# Mutating a nanobody against a hemerythrin-like protein

The target, a hemerythrin-like metal-binding protein from Rhodopseudomonas: MTIVWKASYEIDNGIVDADHKAIIAGINEIRGLLDQEITSAKLIETIRELRALALAHFGREEQLQELLFFANQETHHLEHVQLIAELDQVIDGLSTIADTLPSAARFRLKGFFHRWILGHILTSDLEMQPYLSGAKSPTEGSEV

The starting binder, a nanobody: EVQLVESGGGLVQAGGSLRLSCVASGITSNIINMAWYRQPPGNERDWVATIARSWSVYADSVKGRFTVSRDNAKNTLYLQMNSLEPEDTATYYCWDILRDIWGQGTLVTVSS

Modelled complex:
């Protein structure tokens, strides 16, 4: 099933949300490739592109979090590191496959990519919403 | 020195079409991960479209009317804009996502 953007995912209606939409589109591309016979090499190429976009996005998100004095900066950084490491683990596993992927592997990877970003978007990144609505500023931090 | 230069903007009547170009110079590798943004007069910069190596994604407001594409031989990003509406009036910017480089913008004015 294609991952569809929902209003409940909105954070800034700007660059963060645009990045998330582009990453979701990349995940949907990968999951579509997994619906058919696919070589490991072709899949790896697409996952590396997702990885590059995600890494750049995480860098921008972390810079924003620093500027906002976001309380959970350390936790988010560790989650970003883990998310990239998970993509690297998938790429490494795929590199050992010389031919097309077995159907069981394709099914498991579809589930993996579904969960890979949505958990982060729906839980950790939504914590940024109060900081971006203008409800909190560094000069107002005493109101915590 | 790496630069992005947009062109192709101008005045067009509602329902018309324009094709914007974004040429990258001073670069030794292909442009791959690119985006278009626009800034309507007096408003914030809005996302229009993103193109990656094998997928693209569009804002709901332009989906079906705009098409982003890339010509790697010319290091050029394109935005084909069809069925233009007055609400499409804005300065359009291209962005190289991984290099974090923005162009200077090209103005599109859609008259009713």
């Amino acid at each position: 099933m294609t991952i569809v953007w929902k209003a409940s995912y909105e954070i800034d209606n700007g660059i963060v949300d645009a990045d998330h939409k582009a990453i979701i589109a990349g995940i949907n591309e990968i999951r579509g490739l997994l619906d058919q016979e696919i070589t490991s090499a072709k899949l790896i190429e697409t996952i590396r592109e997702l990885r590059a976009l995600a890494l750049a996005h995480f860098g921008r998100e972390e810079q924003l979090q620093e500027l906002l004095f976001f309380a959970n900066q350390e936790t988010h950084h560790l989650e970003h590191v883990q998310l990239i490491a998970e993509l690297d683990q998938v790429i490494d596993g795929l590199s050992t496959i010389a031919d097309t992927l077995p159907s069981a592997a394709r099914f498991r990877l579809k589930g993996f990519f579904h969960r890979w970003i949505l958990g982060h978007i729906l839980t950790s990144d939504l914590e940024m919403q109060p900081y971006l609505s203008g409800a909190k500023s560094p000069t107002e931090g005493s109101e915590v | 020195e790496v630069q992005l230069v947009e062109s192709g903007g101008g005045l067009v009547q509602a329902g018309g079409s324009l094709r914007l170009s974004c040429v990258a110079s001073g670069i030794t590798s292909n442009i791959i991960n690119m985006a278009w943004y626009r800034q309507p007069p007096g408003n914030e910069r809005d996302w229009v479209a993103t193109i990656a190596r094998s997928w693209s994604v569009y804002a709901d407001s332009v989906k079906g009317r705009f098409t982003v594409s890339r010509d790697n031989a010319k290091n050029t990003l394109y935005l084909q804009m069809n069925s233009l509406e007055p609400e499409d009036t804005a300065t359009y910017y291209c962005w190289d996502i991984l290099r974090d480089i923005w162009g200077q913008g090209t103005l599109v004015t859609v008259s009713s």

The site lies across the target's helices. Small residues (Ala18, Ala22, Ala25 and Gly26) form a largely nonpolar patch near Leu50 and Leu53, bordered by the charged Lys21, Glu29, Glu49 and Arg60. Numbering is sequential along each chain rather than by an antibody scheme. All structures and binding changes here are computed predictions, not laboratory measurements.

Each variant is built on and compared with the current lead, initially the starting binder.

## N33D

Asn33 in the binder's CDR1 hydrogen-bonds to target Glu49 and rests against Leu53. What happens when it becomes aspartate?

The variant ranks far lower, and no reliable complex is predicted. Aspartate has nearly the same shape as asparagine, so the likely problem is its negative charge beside Glu49.

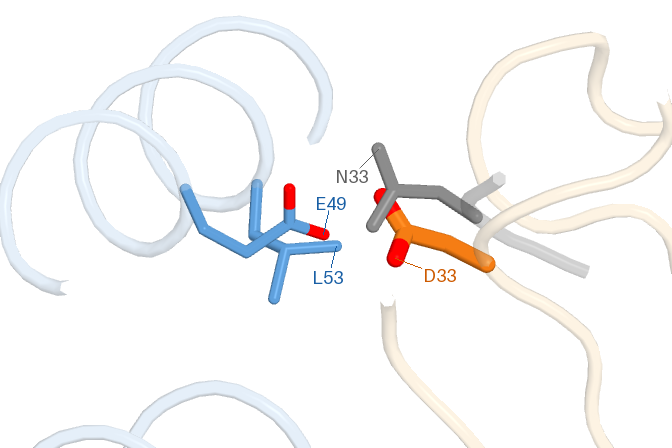
N33D near target Glu49 and Leu53, with the old side chain gray, the new one orange and target residues blue. The close-ups each come from a single predicted structure, whose polar contacts are dashed; some don't hold up in repeat predictions, and the text doesn't count them.

## V57T

In CDR2, Val57 lies against target Ala22 and Ala25. How does the similarly sized threonine compare?

Predicted affinity is far lower, and the binder's placement becomes uncertain. Replacing a methyl with a hydroxyl probably leaves a polar group without a partner against the alanines.

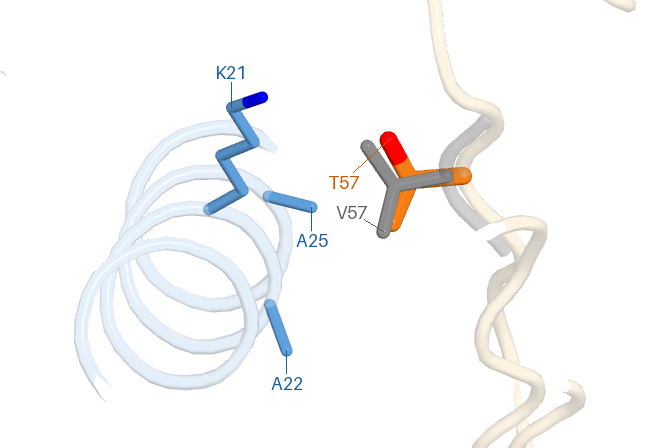
V57T with target Lys21, Ala22 and Ala25.

## I32R+V57I

Binder Ile32 in CDR1 only grazes target Glu49, while Val57 covers target Ala22 and Ala25. What do arginine and isoleucine do in their places?

The pair is strongly disfavored by the calculation and yields no dependable pose. Both side chains grow, so crowding is possible, but this variant cannot separate their effects.

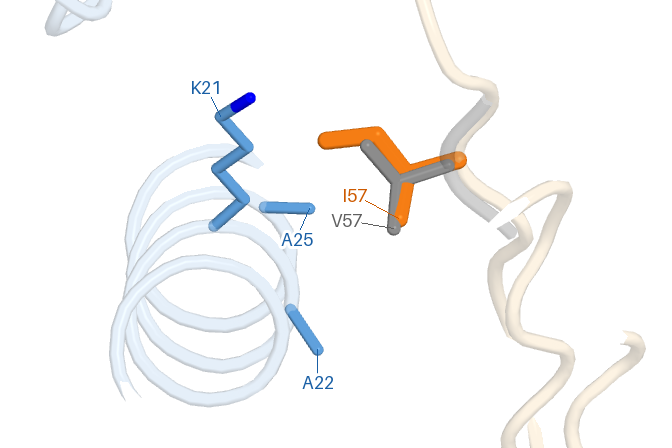
V57I, overlaid on the earlier design's pose, with target Lys21, Ala22 and Ala25.

## W55Y

Trp55 in CDR2 hydrogen-bonds to the backbone of target Ala22 and contacts Ala25, Gly26, Glu29, Glu49, Leu50 and Leu53. How does tyrosine fare here?

It is predicted to weaken binding greatly, leaving no well-defined complex. Tryptophan's broad double ring probably fills the space over the small target residues while aiming its NH at the backbone, a fit tyrosine is unlikely to reproduce.

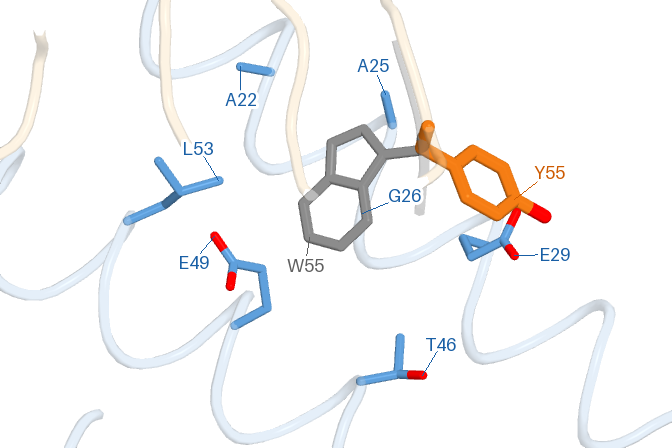
W55Y, overlaid on the earlier design's pose, with target residues including Ala22, Gly26, Glu49 and Leu53.

## V57I

Binder Val57, on target Ala22 and Ala25, now becomes isoleucine with no accompanying mutation. What does one extra carbon do?

The variant ranks far lower and has no trustworthy pose. Isoleucine is also nonpolar and branched, which suggests a tight limit on size. This mutation alone could account for the I32R+V57I result, so the effect of I32R remains unknown.

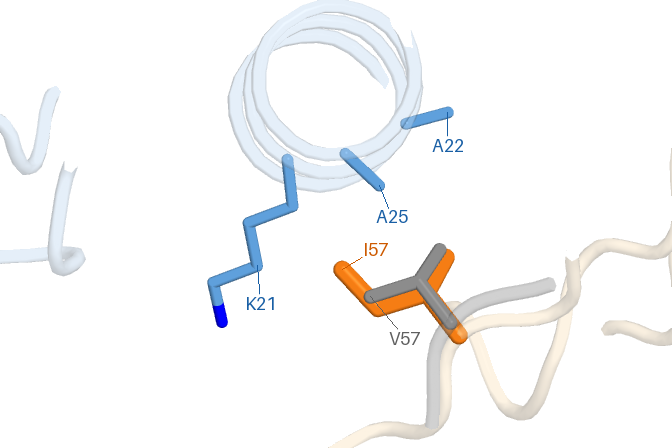
V57I beside target Lys21, Ala22 and Ala25.

## R53Q

Arg53 in CDR2 touches target Glu45 and forms a salt bridge with Glu49. What follows from substituting uncharged glutamine?

The mutation is predicted to be about neutral, and the current lead stays. Gln53 still touches Glu49 and makes a backbone hydrogen bond to it. Binder Ser54 gains hydrogen bonds to Glu49 as Asn33 loses its own, so the new bonds may offset the lost salt bridge.

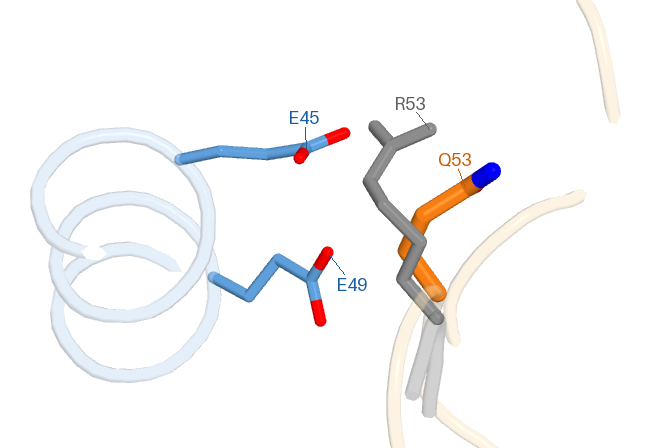
R53Q with target Glu45 and Glu49.

## R53Y+I97T

Binder Arg53 meets target Glu45 and Glu49, while Ile97 in CDR3 touches target Leu53 and makes a backbone hydrogen bond to Arg60. What if they become tyrosine and threonine?

Predicted affinity is far higher, and this variant becomes the current lead. Tyr53 lies against Glu49, and Thr97 keeps the bond to Arg60 but leaves Leu53. Again, binder Ser54 gains hydrogen bonds to Glu49 while Asn33 loses its bond. R53Q produces that shift without benefit, so the contacts do not fully explain the gain, and neither mutation can be credited alone.

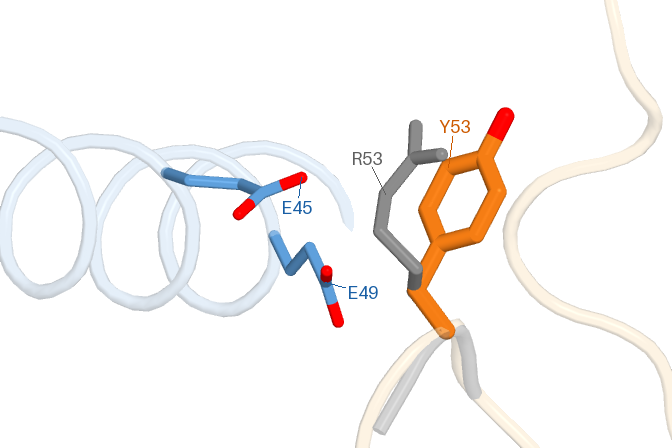
R53Y with target Glu45 and Glu49.

## D100E

Asp100 in CDR3 has no consistent contact with the target. Does lengthening it to glutamate matter?

The mutation is predicted to strengthen binding and joins the current lead. Glu100 touches target Arg60 and forms a salt bridge with it, probably because the extra methylene brings the charge within reach. The gain comes despite binder Trp95 losing contact with target Ile15 and Arg60.

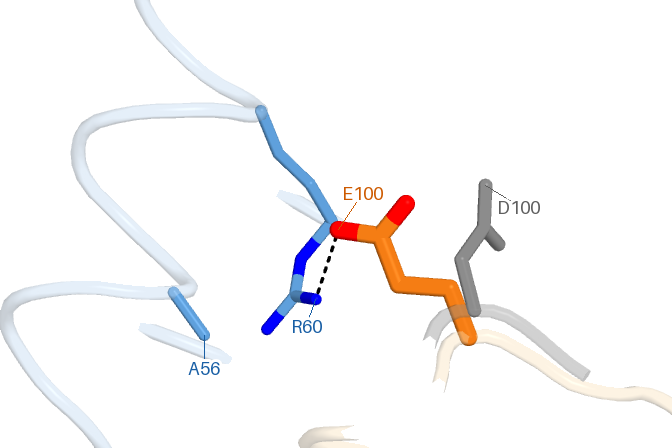
D100E with target Ala56 and Arg60.

## Y53R+W55L

In the current lead, Tyr53 hydrogen-bonds to target Glu45 and touches Glu49. Binder Trp55 bonds to the target's Ala22 backbone and covers the patch around Gly26. How do arginine and leucine compare?

Together they are predicted to be highly deleterious, and no convincing complex emerges. Arginine supports a defined pose in the starting binder, so suspicion falls on leucine, which lacks tryptophan's breadth and ring NH. Losing Tyr53 may also contribute.

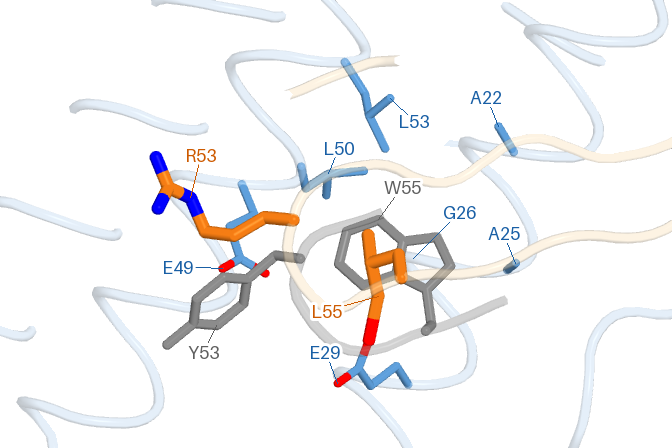
Y53R+W55L with target residues including Ala22, Gly26, Glu29 and Glu49.

## Y53N+V57M

Binder Tyr53 contacts target Glu45 and Glu49, and Val57 now touches target Lys21 as well as Ala22 and Ala25. What is the effect of asparagine and methionine at these positions?

The variant ranks far lower, with its position on the target unresolved. A long methionine may overfill valine's space, as isoleucine seems to, although its effect cannot be separated from the loss of the tyrosine ring.

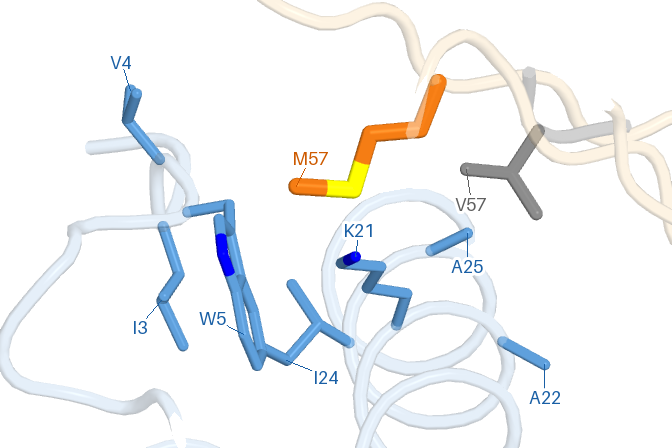
V57M with target residues including Trp5, Lys21, Ala22 and Ala25.

## Y53D+S54Q

Next to Tyr53 and its target partners Glu45 and Glu49, binder Ser54 only brushes target Glu29 and Thr46 in the current lead. What happens with aspartate at 53 and glutamine at 54?

The calculation strongly disfavors the pair and settles on no reliable arrangement. Repulsion between Asp53 and the target glutamates is a plausible cause, and glutamine's bulk may add to it.

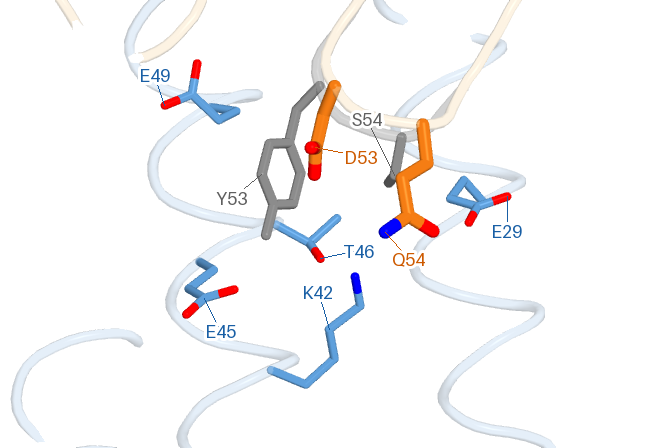
Y53D+S54Q, overlaid on the earlier design's pose, with target Glu29, Lys42, Glu45, Thr46 and Glu49.

## S54V+L98I

Binder Ser54 lightly touches target Glu29 and Thr46, and Leu98 in CDR3 rests on target Ala52. How do valine and isoleucine fare in their places?

Predicted affinity is lower. Val54 now sits against Glu29, while Ile98 retains the Ala52 contact. A nonpolar group beside a carboxylate may be costly, as may the altered branching at 98, but the contacts do not settle the cause.

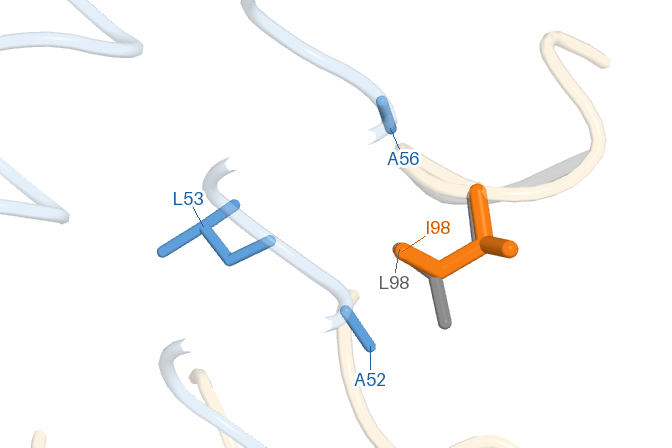
L98I with target Ala52, Leu53 and Ala56.

## Y53W+E100M

Binder Tyr53 hydrogen-bonds to target Glu45 and touches Glu49, while Glu100 pairs with target Arg60. What do tryptophan and methionine bring?

They are predicted to weaken binding greatly. Trp53 keeps contact with Glu49 but loses Glu45, Met100 touches Arg60 without a salt bridge, and binder Leu98 leaves target Ala52. Nonpolar contact seems a poor substitute for the lost polar interactions, though each mutation's share is unknown.

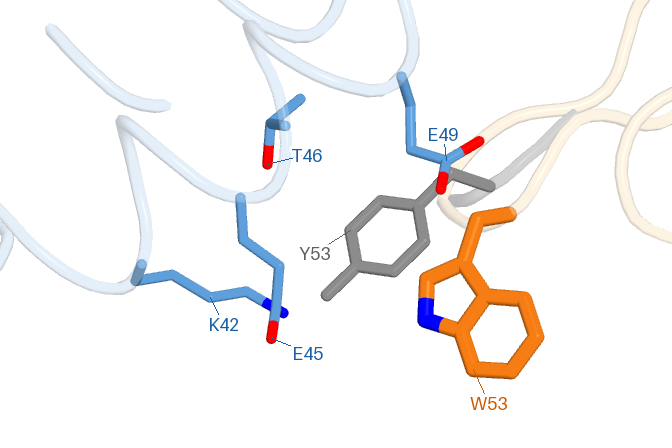
Y53W with target Lys42, Glu45, Thr46 and Glu49.

## A52S

The binder's own Ala52, in CDR2, makes no lasting contact with the target. What does adding a hydroxyl do?

The variant ranks higher and becomes the current lead. Ser52 hydrogen-bonds to target Glu49, and probably helps by giving that carboxylate a donor with little added bulk.

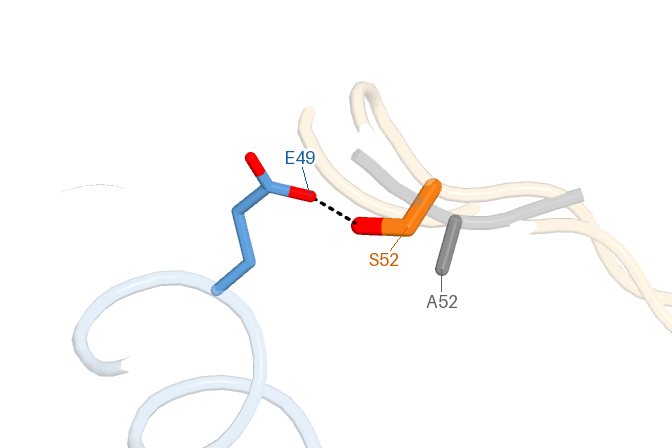
A52S with target Glu49.

## S54P

In the current lead, Ser54 hydrogen-bonds to target Glu49 through both backbone and side chain. How does proline compare?

Predicted affinity is far lower. The binder adopts a different pose, in which Pro54 has no stable contact with the target. Proline lacks both a hydroxyl and a backbone NH, so it cannot donate those bonds, and its ring may also distort the loop.

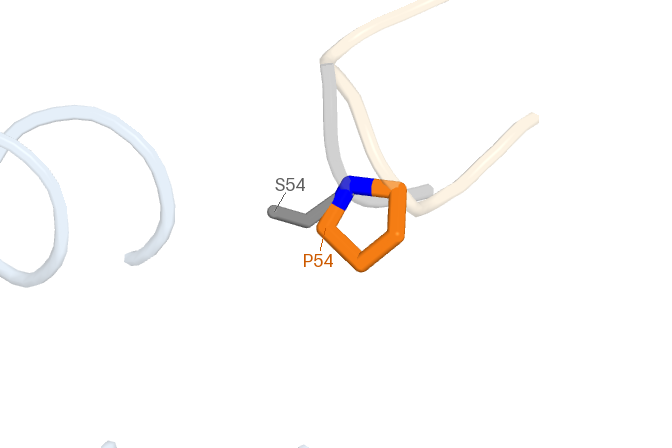
Close-up of S54P in the binder.

## V57P

Binder Val57 sits against target Lys21, Ala22 and Ala25. What happens with proline, another compact, nonpolar residue?

The mutation is predicted to be strongly deleterious, and the binding geometry is uncertain. Proline may disturb the local backbone while failing to reproduce valine's branched surface.

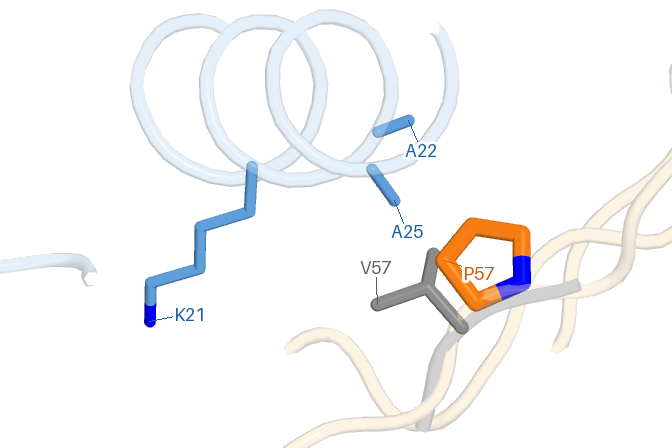
V57P with target Lys21, Ala22 and Ala25.

## N33S

Binder Asn33 now contacts only target Leu53. What is the effect of shortening it to serine?

Predicted affinity is essentially unchanged, and the current lead keeps Asn33. Ser33 scarcely reaches Leu53, suggesting that this contact matters little. That fits the idea that charge is the trouble with N33D.

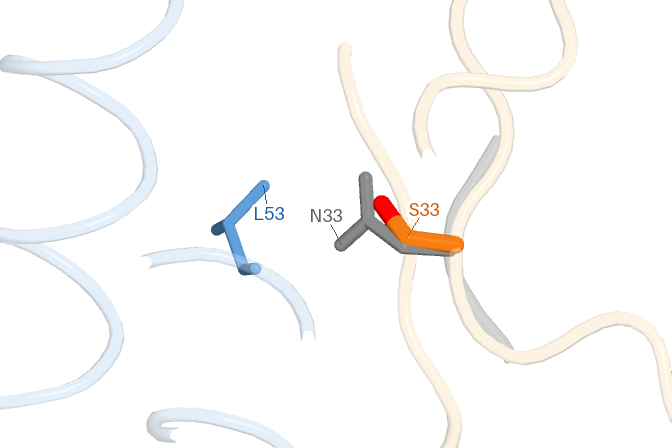
N33S with target Leu53.

## What this target wants from a binder

The best design carries A52S+R53Y+I97T+D100E and ranks far higher than the starting binder, with a confidently predicted interface.

Its sequence: EVQLVESGGGLVQAGGSLRLSCVASGITSNIINMAWYRQPPGNERDWVATISYSWSVYADSVKGRFTVSRDNAKNTLYLQMNSLEPEDTATYYCWDTLREIWGQGTLVTVSS

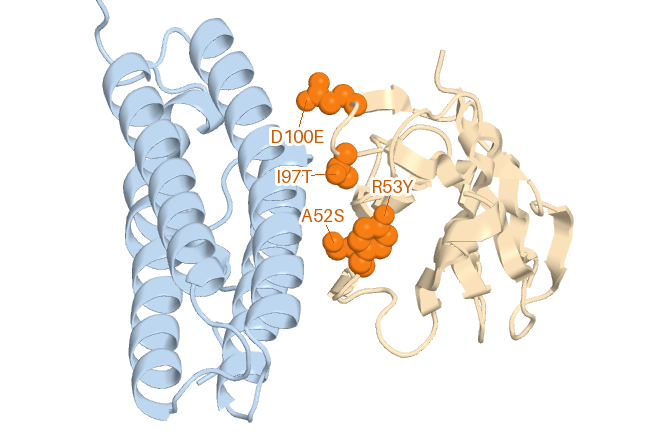
The final complex, with the target pale blue, the binder pale orange and side chains that differ from the start as orange spheres.

The predictions favor a close fit over the target's alanine-rich patch. Binder Trp55 supplies a broad ring and a hydrogen bond to the target backbone, with a compact, branched Val57 beside it. Binder Tyr37, Trp47, Thr50 and Trp95, whose contacts return in the final design, extend the interface over target Ile15, Ala18, Lys21 and Ala22, though no variant tests them.

Around target Glu49, the calculation favors small hydrogen-bond donors, Ser52 and Ser54, on either side of binder Tyr53. A positive charge at 53 appears unnecessary. At target Arg60, it favors an acid long enough to reach, Glu100, alongside a backbone bond from Thr97. The gain from Tyr53 and Thr97 is seen only as a pair.

The predictions argue against shrinking Trp55, making position 57 polar or larger, putting proline at 54 or 57, and placing a negative charge near target Glu49, at binder position 33 and probably also at 53.